The target is a bacterial pleckstrin homology domain-containing protein from Lentzea, or possibly one domain of it: MAKTEVHDGRLVVEFTAWERIFTWRRRLEVPLEAIKAVRREPHPFLTPHGVRIAGAEVAGVGKAGIWRGRRGRQLVAVRSGRTAVWVVTEGYGEVLVTAPDDVIAALEAVT

The starting design is an 88-residue minibinder: MNFSDLAYKLFKEILKHLKEEYGVKEISGEQEFKLLEKFAEVYVENPKEMKEVLEYFGETGELPEGFKAFRKVKKALTELFKEIIINQ

A model of the two together, with the target as the first chain:
Amino acid sequence: MAKTEVHDGRLVVEFTAWERIFTWRRRLEVPLEAIKAVRREPHPFLTPHGVRIAGAEVAGVGKAGIWRGRRGRQLVAVRSGRTAVWVVTEGYGEVLVTAPDDVIAALEAVT
Amino acid sequence: MNFSDLAYKLFKEILKHLKEEYGVKEISGEQEFKLLEKFAEVYVENPKEMKEVLEYFGETGELPEGFKAFRKVKKALTELFKEIIINQ
């Protein structure tokens, strides 16, 4: 599962090896000031919309990849049965990533 | 087809061959996920070599048995497959 934290004024996501294959990056850093909206997503497998650019899903376990929707790219790294956070950014696209409750709360507090 | 899609396709093809070799019809999603994680670990440690493997696989549709990087991945997956599925 990707490691997600708020660190030094940034949202930091460190992708696992399999997520790196499908997200095309090792990590993502988003300055908190670039975050426009944050939403808890209890059913993250249903959230990505649009055309799949790259991605894999292991049914009942995890989903990772890049989708292109109406508002641009969505970077996805989620685990089944775990709450994810949906983050809308200025300049970094949308991010949908499984995260600990305290990280999600921290993101909610700054938006 | 991009390299991510080819990588996933290659993983599924290796998994298919392992199931056939050991007479296994089905595995759980959790077992498949552990194998995918192992595949990916080897992949990201050998990215240039794996791109060559994927190019061959994409062009021919055949398992790239002649490539050292492929044999490394297949060996790692075979060992884990036997550990978590066969030797339960």

The site on the target has a largely hydrophobic helical part (A17, W18, R20, I21, F22), followed by W24 in a loop, and a strand part that includes R52 through V58, V61, G62 and R79. The binder meets it with two helices. At its N-terminal end, N2, S4 and D5 make polar contacts, and Y8 of helix 1 lies over target F22 and A56. Helix 2 runs from target V61 across W18 to A17 and I21.

All structures and outcomes here are computed, not measured in the lab. Each trial is compared with the reference, the best design up to that point.

## Trial 1: positions 41 and 43

E41Q/Y43E ranks far lower than the starting design. In helix 2, E41 only grazes target A17, while Y43 rests against target I21. The variant has no reliably predicted binding mode. Trading an aromatic ring for a carboxylate beside isoleucine is a plausible cause, but the two replacements are not separated.

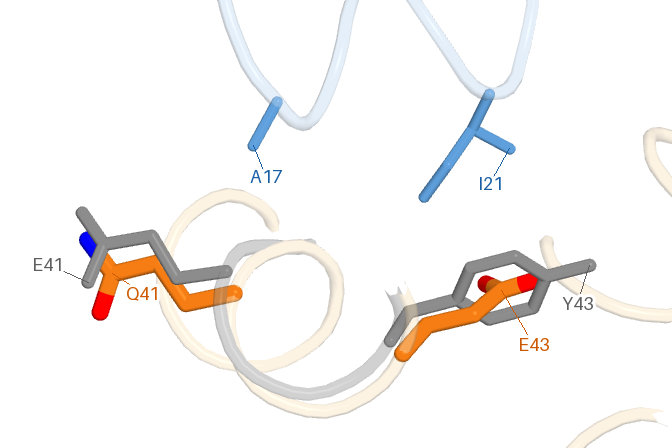
Y43E and E41Q near target A17 and I21, with old side chains in gray, new ones in orange and target residues in blue. The close-ups each come from a single predicted structure, whose polar contacts are dashed; the text goes by what most predictions agree on, which may be fewer bonds.

## Trial 2: positions 36 and 40

L36F/A40V is computed to be strongly unfavorable. Both original helix 2 residues lie against target W18, and A40 also meets A17. With both enlarged, the binder cannot be placed with confidence. Crowding around the tryptophan seems likely, though this pair cannot tell us which replacement is responsible.

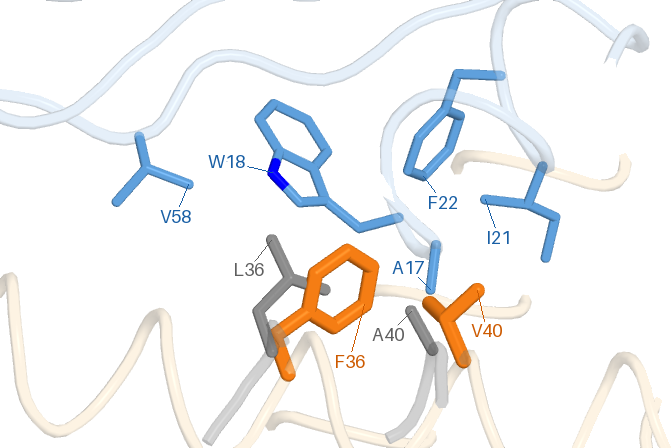
A40V and L36F with target A17, W18, I21, F22 and V58.

## Trial 3: position 30

E30L ranks about level with the reference and is not kept. The glutamate, early in helix 2, leans on target V61, whereas the leucine only brushes it. A hydrophobic side chain might seem a better partner for valine, but this one appears to bury too little to help.

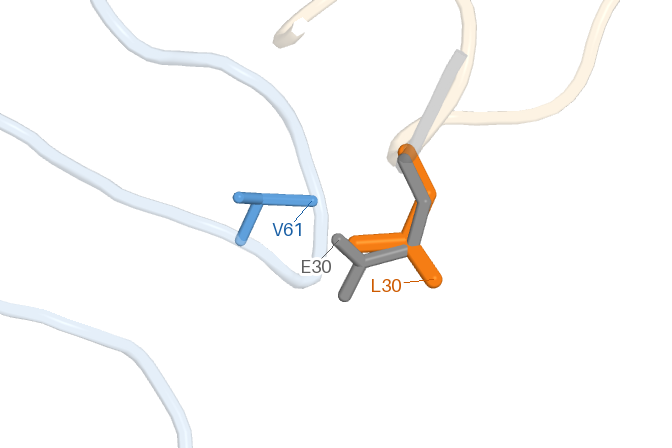
E30L beside target V61.

## Trial 4: positions 2 and 41

The pair N2D/E41D ranks far lower. N2, in the loop before helix 1, hydrogen-bonds to the backbone of target I53, and E41 is marginal to the interface. The variant's placement is uncertain. Aspartate lacks asparagine's side-chain hydrogen-bond donor, which could break the link to I53, but the effect of N2D is not isolated.

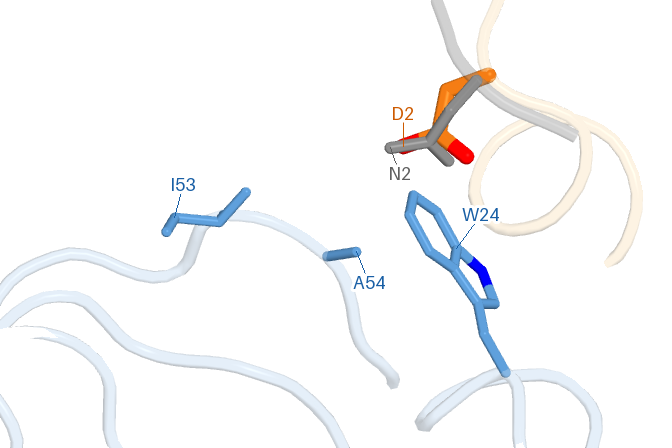
N2D with target W24, I53 and A54.

## Trial 5: position 36

L36P is computed to be highly unfavorable. The leucine sits against target W18, and with proline no dependable complex emerges. Proline has no backbone NH for the helical hydrogen bond and lacks leucine's reach, so it may both distort helix 2 and leave the tryptophan uncovered.

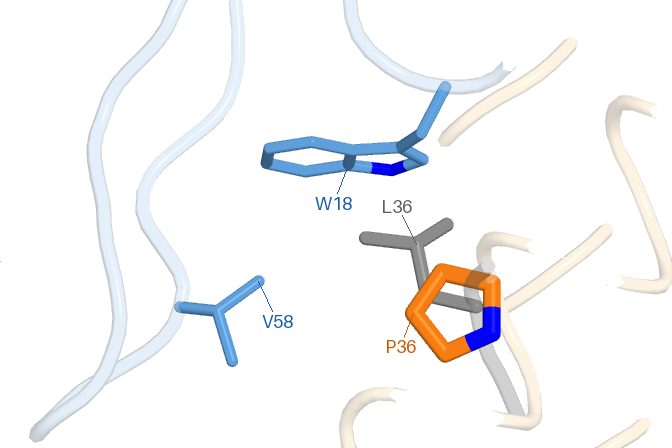
L36P near target W18 and V58.

## Trial 6: position 8

Y8F ranks higher and becomes the reference. The tyrosine in helix 1 covers target F22 and A56 and hydrogen-bonds to the backbone of target E57. Phenylalanine keeps the nonpolar contacts and gives up that bond. The ring is apparently what counts, and the hydroxyl's bond may not repay the cost of taking it out of water.

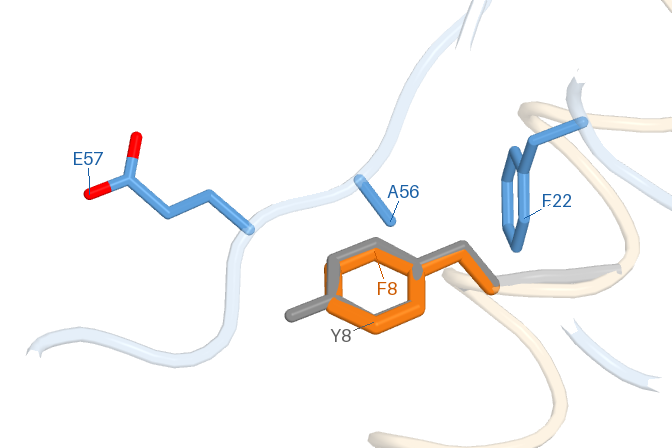
Y8F with target F22, A56 and E57.

## Trial 7: position 40

A40G is computed to be favorable and is carried forward with Y8F. The alanine presses against target A17 and W18, while glycine only skims those residues and I21. Its neighbors on helix 2 gain, however: E37 now lies against target W18 and F39 against target I21, although binder S4 loses its packing against I21.

Glycine usually costs helix stability, but here removing the methyl group seems to let the helix settle more snugly on the target.

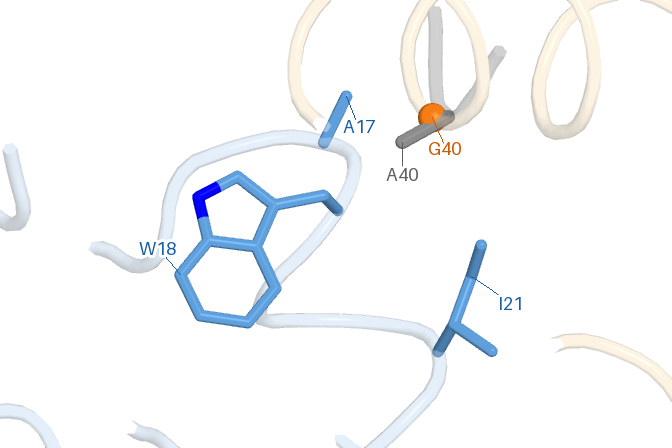
A40G facing target A17, W18 and I21.

## Trial 8: positions 41 and 63

E41D/L63F ranks higher, and both replacements join the reference. Binder residue 41 grazes target A17 as either acid, and residue 63, in a binder loop, makes no lasting contact with the target before or after. The contacts do not explain the gain, and neither replacement can be credited alone. Since E41D is tolerated here, N2D becomes the likelier cause of the loss in trial 4, although the background differs.

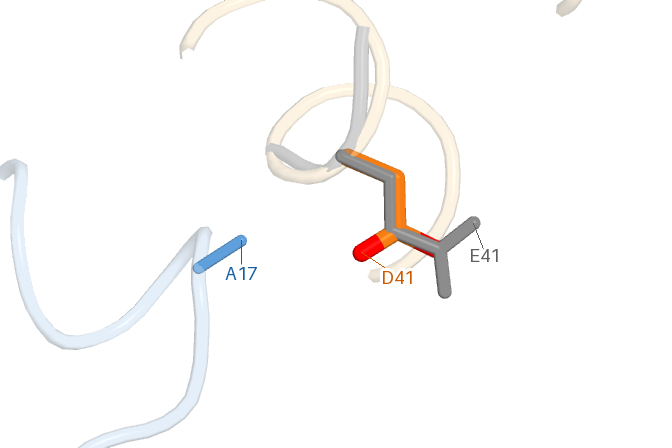
E41D near target A17.

## Trial 9: position 36

With L36A, the design ranks far lower. Alanine still touches target W18, as leucine does, but the neighboring contact between binder E37 and W18 disappears. Alanine suits a helix well, so the loss more likely reflects too little side chain to cover the indole ring.

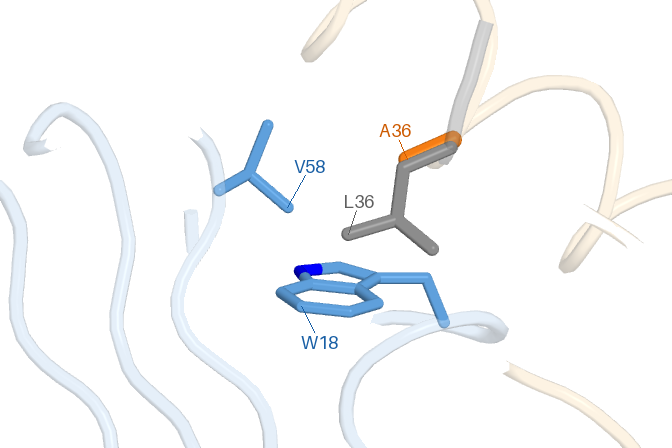
L36A with target W18 and V58.

## Trial 10: position 40

G40V is computed to be strongly unfavorable. Glycine sits lightly over target A17, W18 and I21, and valine leaves the binder without a well-defined placement. Glycine, alanine and valine thus fall in order of size, suggesting that there is almost no room where the two helices meet. A40V may by itself have been enough to cause the loss in trial 2.

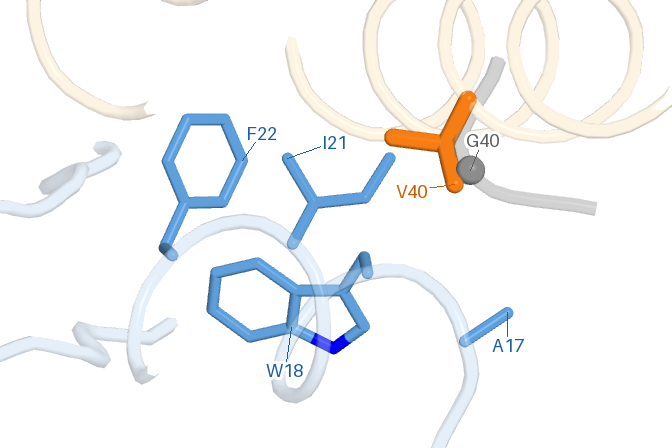
G40V facing target A17, W18, I21 and F22.

## Trial 11: position 36

L36E ranks far below the reference. Leucine offers target W18 a nonpolar surface, and with glutamate the predicted arrangement is unreliable. Burying a carboxylate in this hydrophobic patch would probably carry a large desolvation penalty.

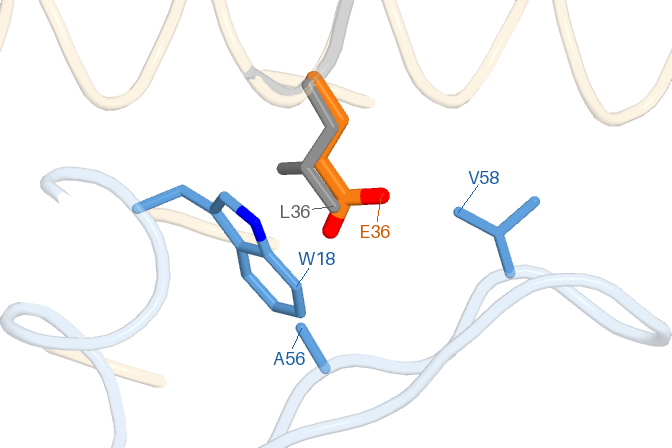
L36E, with the variant laid onto the earlier design's pose, near target W18, A56 and V58.

## Trial 12: positions 8 and 33

F8S/F33E is computed to be very unfavorable. F8 covers target F22 and A56, while F33 in helix 2 nestles among target W18, V58, V61, G62 and R79. With both rings gone, no convincing complex is predicted. Glutamate could in principle pair with R79, but nothing suggests that this offsets the lost hydrophobic surface. How the loss divides between the replacements is unknown.

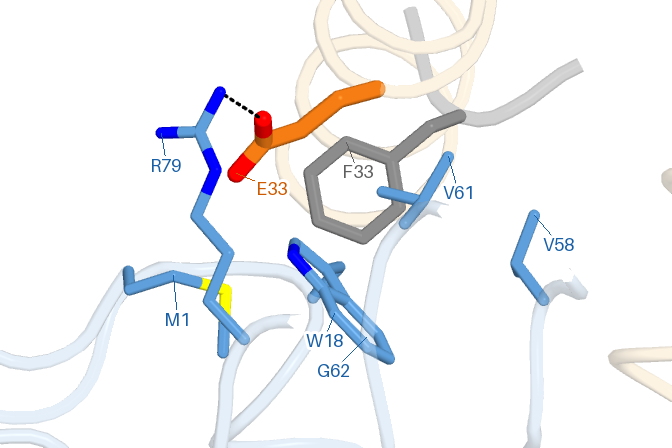
F33E among target M1, W18, V58, V61, G62 and R79.

## Trial 13: position 36

L36M ranks lower, though by less than the other replacements here. Methionine keeps leucine's contact with target W18, so the contacts alone do not explain the drop. Its similar size and nonpolar character may limit the damage, while its flexible, unbranched chain presumably fits less well.

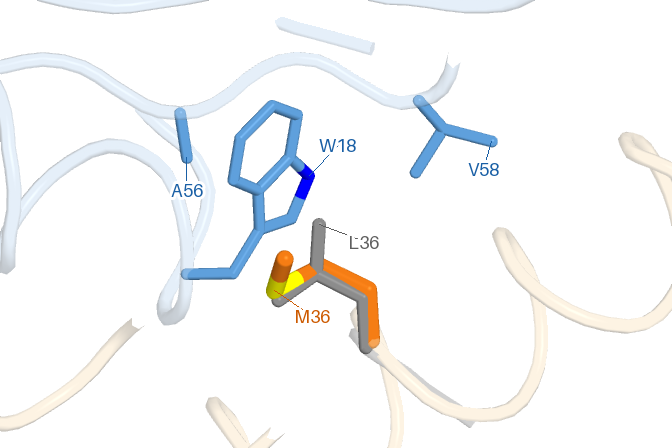
L36M with target W18, A56 and V58.

## Trial 14: positions 29 and 36

For G29F/L36I, the computed effect is strongly unfavorable. G29 in helix 2 just reaches target V58 and V61, and L36 lies against W18. The variant cannot be positioned reliably. A phenyl ring may not fit where glycine approaches the target, and isoleucine's branch next to the backbone may spoil the fit at 36. Either could account for the result.

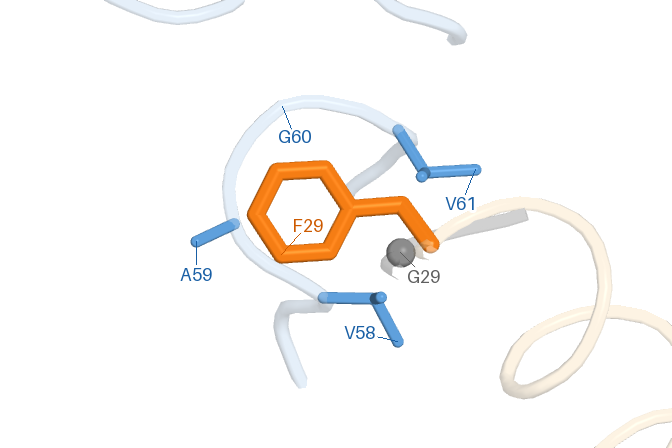
G29F beside target V58, A59, G60 and V61.

## Trial 15: position 43

Y43R ranks far lower. Arginine still lies against target I21, as tyrosine does, so the size of the loss is not evident from the contacts. A flexible, charged side chain is probably a poor substitute for a broad ring on this nonpolar surface. That reading also fits the oppositely charged Y43E in trial 1.

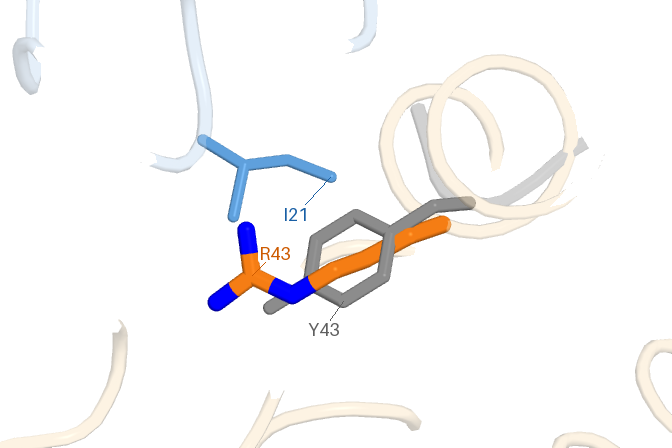
Y43R against target I21.

## Trial 16: position 4

S4V is computed to be highly unfavorable. The serine in helix 1 hydrogen-bonds to target W24 and the backbone of I21, and also touches F22. Valine makes nonpolar contacts with target F22, W24 and A54 but forms neither hydrogen bond. Elsewhere, binder A7 gains contact with F22 and binder F39 loses I21.

The added hydrophobic contact does not compensate, which suggests that the small hydroxyl side chain satisfies the target's polar groups and helps set the binder's position.

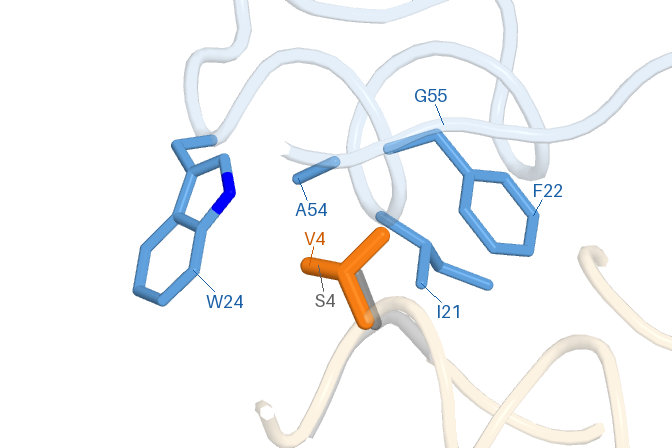
S4V with target I21, F22, W24, A54 and G55.

## Trial 17: position 33

F33Q alone ranks far lower. The phenylalanine bridges target W18 and the V58, V61, G62 and R79 patch, and with glutamine the binding mode is in doubt. Since even a neutral polar residue fares badly, the missing ring could explain the loss in trial 12 without invoking glutamate's charge.

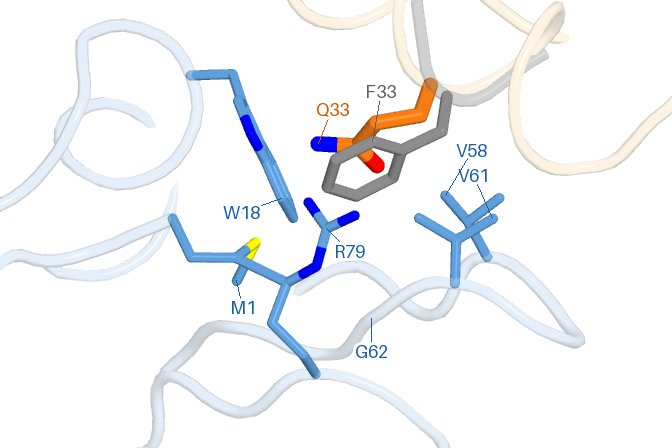
F33Q among target M1, W18, V58, V61, G62 and R79.

## Trial 18: positions 2 and 30

N2W/E30A is computed to be strongly unfavorable. Tryptophan rests against target W24 but gives up N2's hydrogen bond to the I53 backbone. In the current reference, E30 both leans on target V61 and forms a salt bridge with R79; alanine loses the bridge and hardly reaches V61. Binder F33 also loses touch with target G62.

The two replacements are not separated. The neutral result for E30L points toward position 2, but E30 had no such salt bridge in that earlier background.

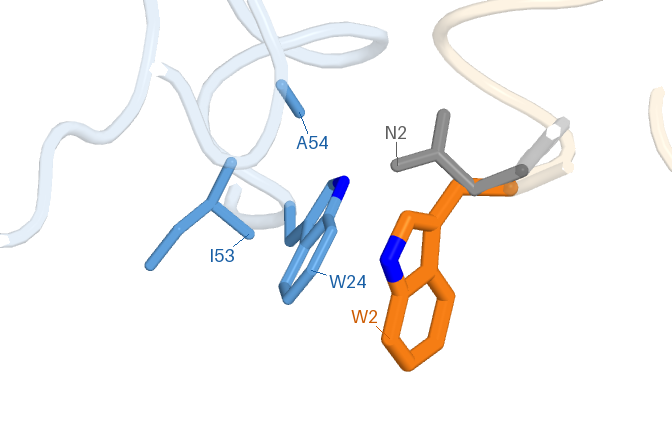
N2W with target W24, I53 and A54.

## What this target wants

The best design overall carries Y8F/A40G/E41D/L63F. It ranks far higher than the starting design, and its interface is predicted with confidence.

Its sequence is: MNFSDLAFKLFKEILKHLKEEYGVKEISGEQEFKLLEKFGDVYVENPKEMKEVLEYFGETGEFPEGFKAFRKVKKALTELFKEIIINQ

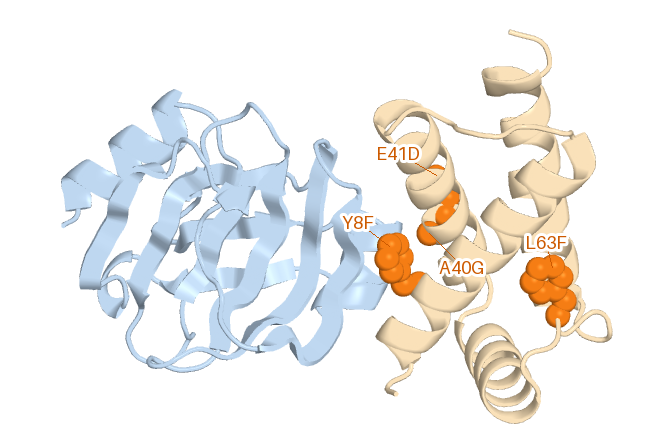
The whole final complex, with the target in pale blue, the binder in pale orange and the side chains that differ from the start as orange spheres.

The predictions favor a closely fitted hydrophobic center. On the binder, that means phenylalanine at 8 over target F22 and A56, phenylalanine at 33 between target W18 and the strands, and tyrosine at 43 against target I21. Position 36 favors leucine against W18, and even methionine falls short. Position 40 does best as glycine, with binder E37 and F39 then reaching target W18 and I21. Binder E32 and V44 extend the contact to target V58 and to A17 and R20, respectively.

At the N-terminal end, the predictions favor a small hydrogen-bonding serine at 4 and, less certainly, asparagine at 2 for the target's I53 backbone. The salt bridges from binder D5 to target R52 and from E30 to R79 are present in the final model, but their individual worth is not established. D41 and F63 are supported only as a pair.

The replacements to avoid, on these predictions, are bulk at 40, polar or charged side chains at 33, 36 and 43, alanine or proline at 36, and a hydrophobic residue in place of the serine at 4.